The target is precorrin-2 dehydrogenase from Eubacterium cellulosolvens.

Target sequence: MTQKPAFPVFLDLSEKKVVVIGGGDLAQKRVSSLLDFAGAIQVISPSVTKELEELAEKGRIGWLRQEYERDRILDADLVLACTDDPSVNNDAYVACKCLGILVNNCSDAKKCDFHFPEVLHRDRLVVGIFDGEQDRTENGALSEKIKGALEAGGH

Starting nanobody, numbered sequentially along the chain: QVQLVESGGSLVQPGGSLRLSCAASGRTSLIFTVGWFRQAPGKEREFVAAINVVDGSTNYADSAKGRFTLSRDNTKNTVYLQMNSLKPDDTAVYYCAATRRWSPTTELEEYDYWGQGTQVTVSS

In silico complex, binder last:
Amino acid sequence: MTQKPAFPVFLDLSEKKVVVIGGGDLAQKRVSSLLDFAGAIQVISPSVTKELEELAEKGRIGWLRQEYERDRILDADLVLACTDDPSVNNDAYVACKCLGILVNNCSDAKKCDFHFPEVLHRDRLVVGIFDGEQDRTENGALSEKIKGALEAGGH
Amino acid sequence: QVQLVESGGSLVQPGGSLRLSCAASGRTSLIFTVGWFRQAPGKEREFVAAINVVDGSTNYADSAKGRFTLSRDNTKNTVYLQMNSLKPDDTAVYYCAATRRWSPTTELEEYDYWGQGTQVTVSS
Repeated sequence: MTQKPAFPVFLDLSEKKVVVIGGGDLAQKRVSSLLDFAGAIQVISPSVTKELEELAEKGRIGWLRQEYERDRILDADLVLACTDDPSVNNDAYVACKCLGILVNNCSDAKKCDFHFPEVLHRDRLVVGIFDGEQDRTENGALSEKIKGALEAGGH
Repeated sequence: QVQLVESGGSLVQPGGSLRLSCAASGRTSLIFTVGWFRQAPGKEREFVAAINVVDGSTNYADSAKGRFTLSRDNTKNTVYLQMNSLKPDDTAVYYCAATRRWSPTTELEEYDYWGQGTQVTVSS
């Protein structure tokens, strides 16, 4: 059992390829948050949301219309396993660990090499809030206090 | 950082054939589309053809349709332009270009990386 918390960093993703496995609402949310940061985004799914389809038509992302296969992630820098099937997500996680690719398994918070914080910004200030596990009520209350202080902004 | 190197340009007679190669190196995983452009003396650089290197979709200029064929060898990170039935009007410097855009775009300004060019001359 690992005891070390995740270390917070701001990453330059502008020269990184992110592969997103799955095309549902969570995949759409993650893609939307990465659009202005990642060097390239490729979604792998037989079907996607309308919003993802539109992004692909505009050339903002790639959409490889097929089921997940291990040989499709070999050149990824980061992988998000965001399907509705936890067994597919776990297979992608295992493949990534063997390949040394950073992976977020959306079905299991303990199988993630990185996490998506809540991001708040004011002007040039960026704050990422990550409270770890959702069952820790103390951290949730503190996160809400931080959000309140930033949003109040001297008024 | 992506580097592109064209090869295969030469002198051929009208009706002849050439195969141009565009070899990519560096961070090629970021590249979804490779395109060919050409520039004849005294003219602006114009679109010839483009291919998405992941799904194989292509886009050809009207002047290339039926005569030019794109193919790829992803194990070598290389795109080929097979040019058949060459005409004197095909004489130009041919440039390989690459972009992060998924669609095989015709727009020169959407290509981020460019090769140095290879000369194709069609004359008797």

All structures and binding outcomes here are computed predictions, and none has been measured.

Is V34T+T99S+S103T a predicted upgrade on the starting design? The binder's V34 in CDR1 and T99 in CDR3 have no steady contact with the target, while S103 in CDR3 just grazes target helix residues A56 and E57.

Result: Yes, a predicted upgrade, and this variant becomes the baseline. T34 and S99 stay clear of the target, and T103 makes the same faint contact as the serine. The contacts do not explain the gain, and no single change can be credited.

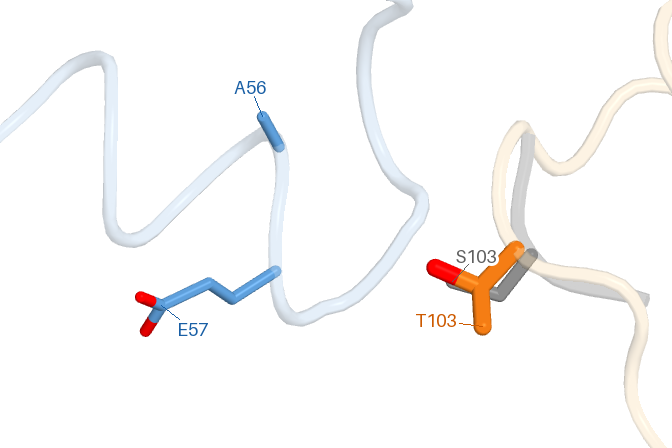
S103T beside target A56 and E57, with the old side chain in gray, the new one in orange and target residues in blue. Throughout, dashed lines are the polar contacts of just the one model drawn; only those that persist from model to model count as bonds in the text.

Is the binder predicted to bind better with L30N+F32V+R100F? In CDR1, L30 rests against target E15, K16, K17 and G39, and F32 against target A40. In CDR3, R100 forms a salt bridge with target E15 and hydrogen bonds to the backbone of S14 and G39.

Result: No, far worse in the prediction, so the baseline stays. The model cannot place this variant with confidence. Two hydrophobic side chains become polar or smaller, and phenylalanine cannot reproduce arginine's polar bonds. Any of these could be responsible.

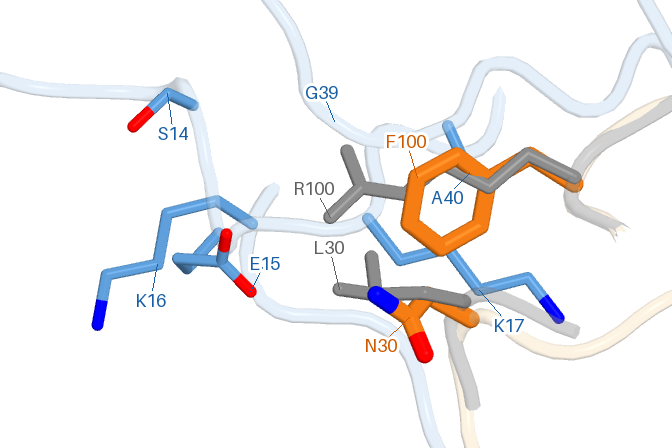
L30N+R100F laid onto the earlier design's pose, with target S14, E15, K16, K17, G39 and A40.

Does the S29Y variant retain, exceed or fall short of the baseline's predicted binding? The binder's S29, in CDR1, sits against D75 in a target loop.

Result: It falls far short in the prediction and is set aside. No reliable bound arrangement emerges. Serine is small and tyrosine carries a bulky ring, so a lack of room beside D75 is a plausible cause.

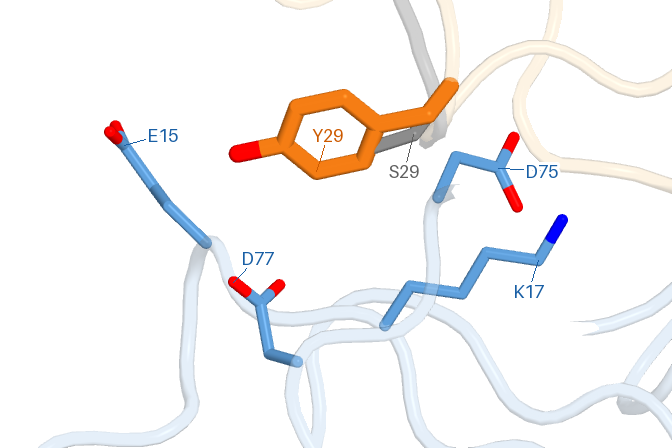
S29Y with target E15, K17, D75 and D77.

In the computational model, does S29R+F32Y tighten or loosen the complex? Both positions are in CDR1, where S29 touches target D75 and F32 covers A40 on a target strand.

Result: It greatly loosens the modelled complex, and the baseline is kept. The binder's position becomes uncertain. Arginine might seem a natural partner for the acidic D75, but like tyrosine it is much larger than serine and may not fit. The hydroxyl added at position 32 could also carry a cost.

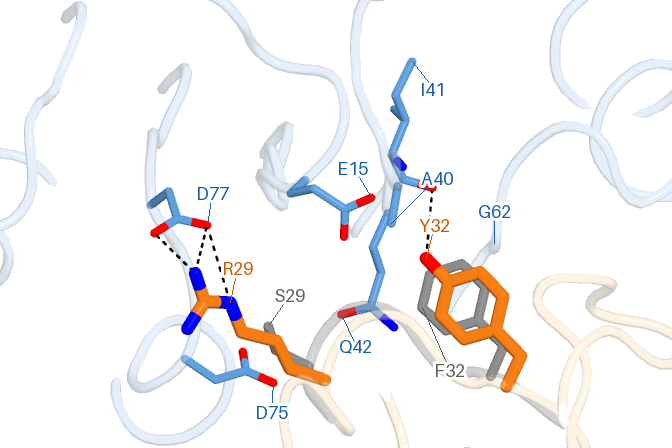
S29R+F32Y with target E15, A40, I41, Q42, G62, D75 and D77.

Is it true that L30H+W102S would leave predicted binding unaffected? The binder's L30 lies against target E15, K16, K17 and G39, and W102 in CDR3 lies along the target strand at G62, W63 and L64.

Result: No, predicted binding drops sharply, and the variant is discarded. The model finds no convincing way to dock it. Serine gives up tryptophan's broad packing surface, while histidine puts a polar ring in place of leucine. Either could undermine the fit.

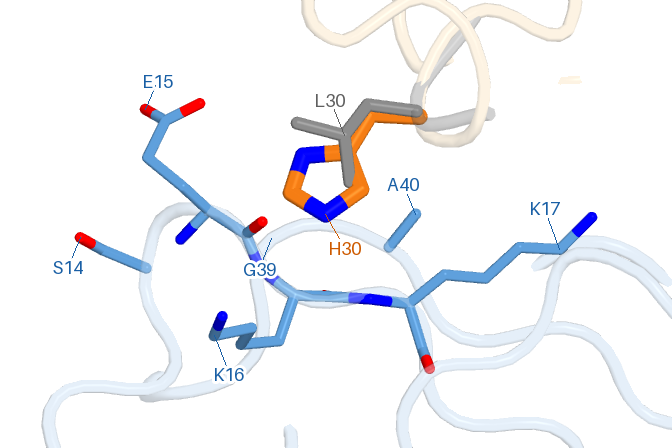
L30H laid onto the earlier design's pose, with target S14, E15, K16, K17, G39 and A40.

Is T33V+P104V an upgrade in the model? Neither the binder's T33 in CDR1 nor its P104 in CDR3 makes steady contact with the target.

Result: Yes, a modelled upgrade, and both changes join the baseline. The valines also stay off the target, but the binder's W102 shifts. It gains a backbone-to-backbone hydrogen bond with target G59 and packing against I61, and loses contact with L64. Removing proline's backbone constraint may let CDR3 settle differently, although the effect cannot be separated from that of T33V.

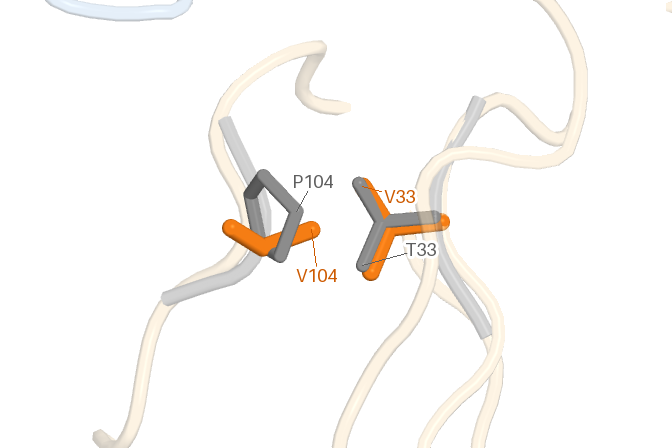
T33V+P104V, with no target residue close enough to be drawn.

Is the binder expected to bind better with L30V+V54F+D55S? Its L30 contacts target E15, K16, K17 and G39. In CDR2, V54 leans on target L64 and D55 only brushes it.

Result: No, predicted binding is far worse, and the baseline stands. This variant has no dependable placement on the target. Valine may be too short to fill leucine's place, or phenylalanine too large beside L64. The contribution of D55S is unknown.

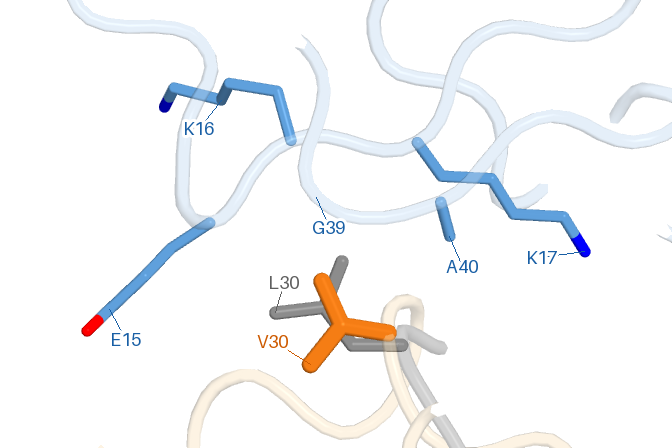
L30V with target E15, K16, K17, G39 and A40.

On the baseline that now includes T33V+P104V, does S29Y retain, exceed or fall short of the predicted binding? The binder's S29 still rests against target D75.

Result: It falls far short in the model and is not kept. Again the binder cannot be positioned with confidence. The same outcome in two backgrounds strengthens the inference that this spot suits a small side chain.

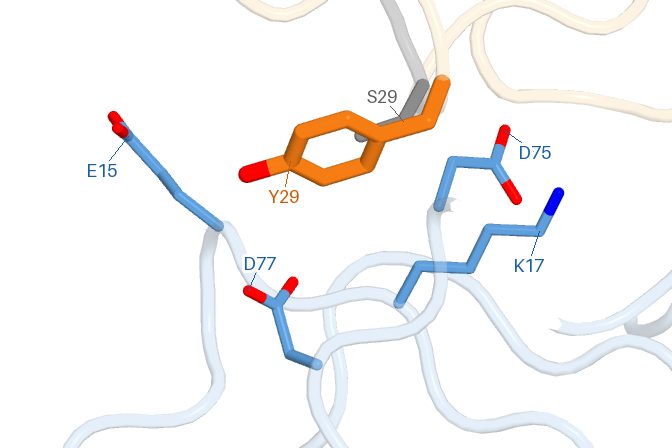
S29Y with target E15, K17, D75 and D77.

Does L30R tighten or loosen the modelled complex? The binder's L30 nestles against target E15, K16, K17 and G39, where two loops meet their neighbouring strands.

Result: It loosens the modelled complex severely, leaving the baseline as it is. No trustworthy bound structure appears. Although the surrounding target residues are mostly charged, leucine probably uses their backbone and the hydrocarbon parts of their side chains. Arginine is a different shape and would bring positive charge near K16 and K17.

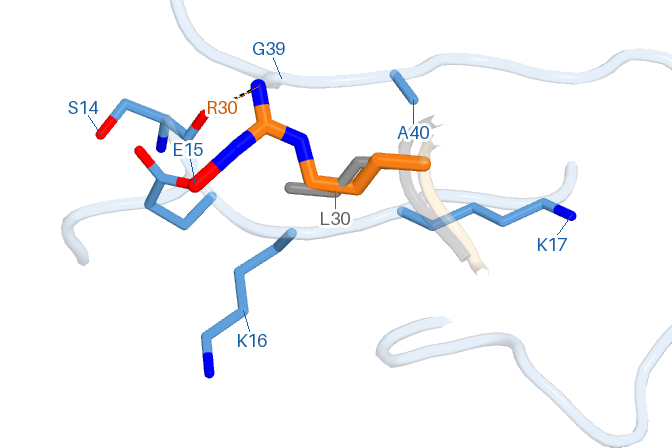
L30R with target S14, E15, K16, K17, G39 and A40.

Is it true that R100N+R101Y would make no difference to predicted binding? In this baseline, the binder's R100 pairs with target E15 and hydrogen bonds to the S14 backbone. Its CDR3 neighbour R101 hydrogen bonds to the backbone of target K58 and lies near the like-charged R60.

Result: No, predicted binding falls steeply, and neither change is adopted. N100 hydrogen bonds to the backbone of target G39, and Y101 lies against G59. These contacts, and any relief of repulsion from R60, apparently cannot make up for the lost salt bridge and original hydrogen bonds.

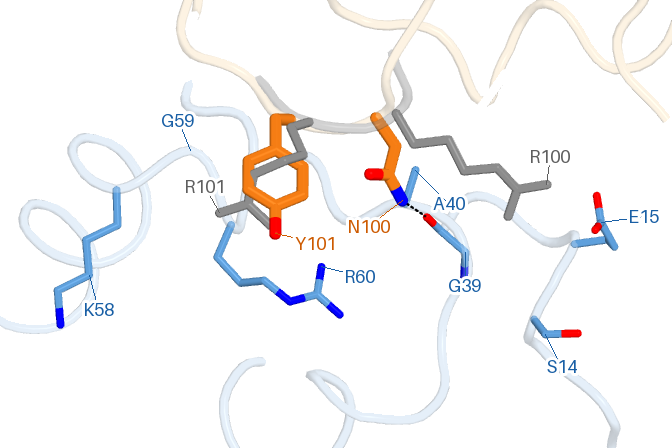
R100N+R101Y with target S14, E15, G39, A40, K58, G59 and R60.

Is L30M+R101Y a predicted upgrade? The binder's L30 fits against target E15, K16, K17 and G39, while R101 bonds to the backbone of target K58, close to R60.

Result: No, a large predicted downgrade, so the baseline holds. The model cannot settle on a bound position. Methionine is hydrophobic but lacks leucine's branched shape, and tyrosine may not replace the bond to K58. R101Y is never tried alone, so its share of the loss is uncertain.

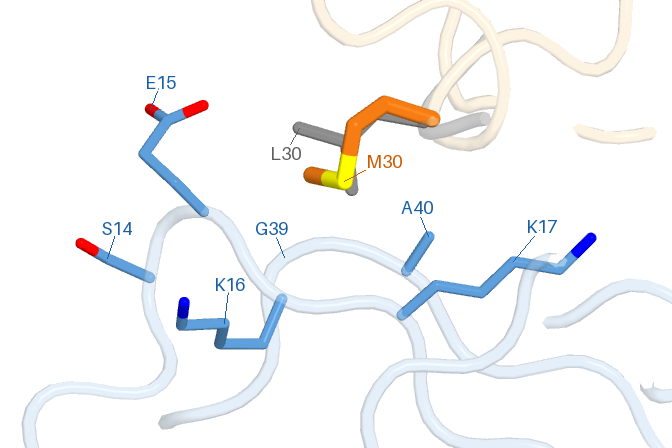
L30M with target S14, E15, K16, K17, G39 and A40.

Is the binder predicted to bind better with L30I? This swaps the leucine touching target E15, K16, K17 and G39 for an isomer that branches nearer the backbone.

Result: No, worse in the prediction, though less drastically than with L30R, and leucine stays. I30 keeps contact with target E15, K16 and K17 but trades G39 for A40. With size and hydrophobicity essentially unchanged, the loss suggests that this site is sensitive to shape.

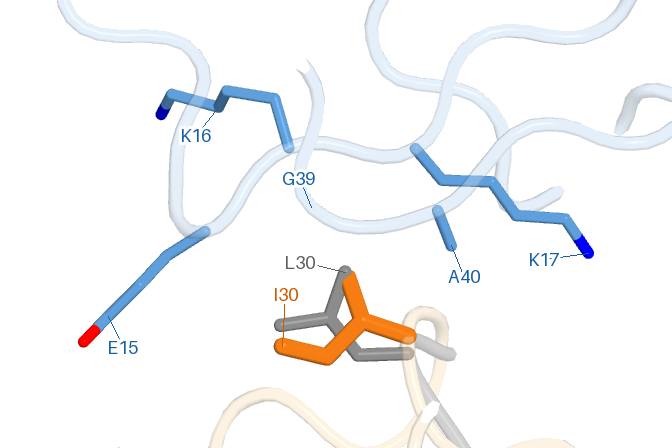
L30I with target E15, K16, K17, G39 and A40.

Does the R100Y variant retain, exceed or fall short of the baseline's computed binding? The binder's R100 grips a target loop through the E15 side chain and the S14 backbone.

Result: It falls far short in the computation and is dropped. Its placement on the target is unreliable. Tyrosine can donate a hydrogen bond but has no positive charge to offer E15. As a lone change, this is good evidence that the modelled interface depends on arginine here.

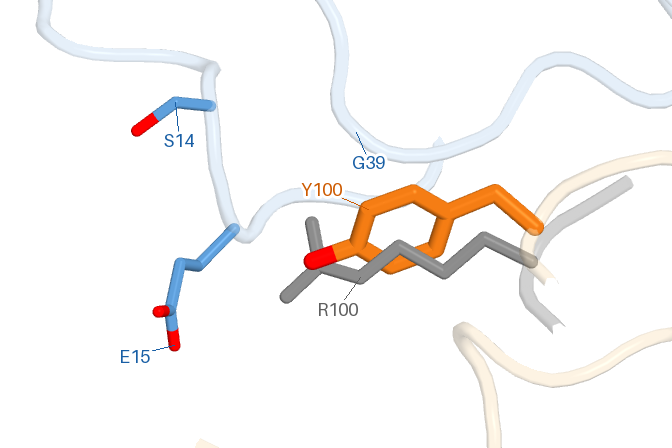
R100Y with target S14, E15 and G39.

In the model, does D55V tighten or loosen the complex? The binder's D55, in CDR2, makes only glancing contact with target L64.

Result: It tightens the modelled complex and is carried into the baseline. V55 still only skims L64, and the binder's V54 loses its packing against that residue, so the contacts do not explain the gain. Removing a charge beside a hydrophobic side chain might help. D55S also removed the charge, but its two accompanying changes could have masked any benefit.

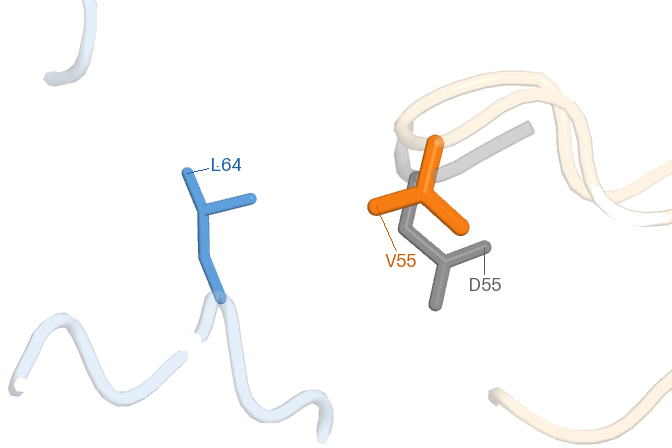
D55V beside target L64.

Is it true that L30I+R100G would leave predicted binding unaffected? The binder's L30 meets target E15, K16, K17 and G39, and R100 bonds to target E15 and S14.

Result: No, predicted binding drops a long way, and the baseline remains. I30 again trades target G39 for A40, while G100 has no steady target contact. L30I alone cost less on the previous baseline, which suggests that losing arginine's bonds adds to the damage.

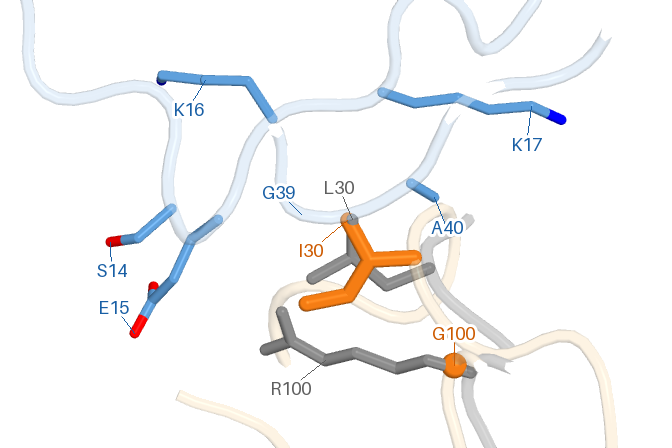
L30I+R100G with target S14, E15, K16, K17, G39 and A40.

Is R27Y+L30E+W102F an upgrade in the prediction? In CDR1, R27 forms a salt bridge with target D77 and a hydrogen bond to the E15 backbone, and L30 contacts target E15, K16, K17 and G39. W102 spans target G59, I61, G62 and W63, with its backbone bonded to that of G59.

Result: No, a large predicted downgrade, and the baseline is unchanged. The model yields no credible complex. The variant removes a salt bridge, puts a charge in leucine's place and shrinks an aromatic surface, so the cause cannot be assigned to one change.

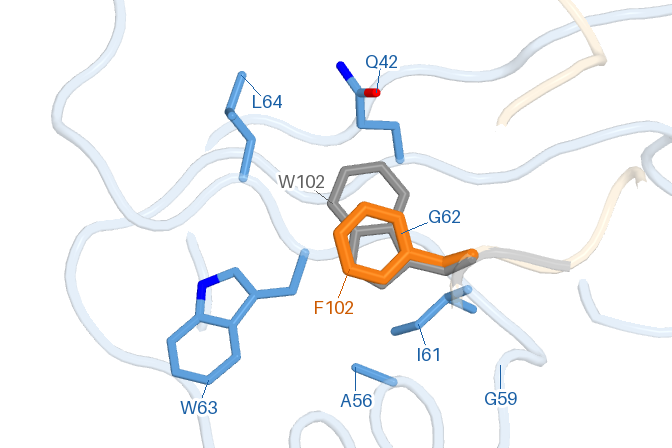
W102F laid onto the earlier design's pose, with target Q42, A56, G59, I61, G62, W63 and L64.

The best design overall carries T33V+V34T+D55V+T99S+S103T+P104V. It is predicted to bind far better than the starting nanobody, with moderate confidence in the modelled interface.

Final sequence: QVQLVESGGSLVQPGGSLRLSCAASGRTSLIFVTGWFRQAPGKEREFVAAINVVVGSTNYADSAKGRFTLSRDNTKNTVYLQMNSLKPDDTAVYYCAASRRWTVTTELEEYDYWGQGTQVTVSS

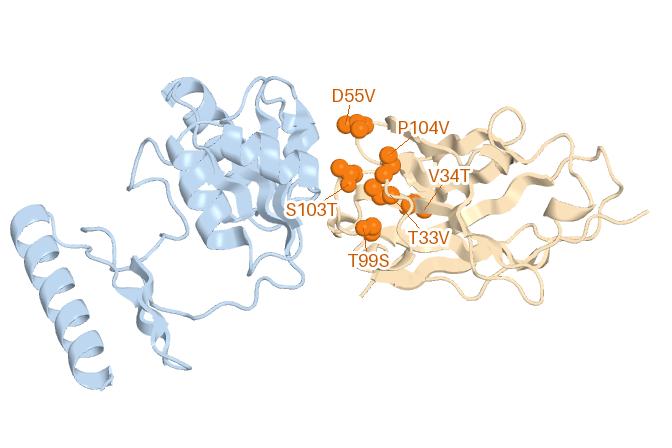
The final complex, with the target in pale blue, the binder in pale orange and side chains that differ from the start as orange spheres.

What does this target want from a binder? The predictions favor an interface carried by CDR1 and CDR3. Single changes give the clearest guidance: a small serine at binder position 29 beside target D75, leucine at 30 against target E15, K16, K17 and G39, and arginine at 100 to bond with target E15 and S14.

The modelled interface also uses the binder's R27 to pair with target D77, F32 to cover A40 and G62, R101 to reach the K58 backbone, and W102 to lie across G59, I61, G62 and W63. These four were changed only in combinations, so the need for each is less certain. The binder's framework Q1 adds a backbone hydrogen bond to target E15.

The predictions argue against bulk at binder position 29, charge or even altered branching at 30, and loss of arginine at 100. They favor keeping the main contacts and adjusting nearby positions that touch the target little or not at all, as with valine at 55, since every predicted gain comes from such positions.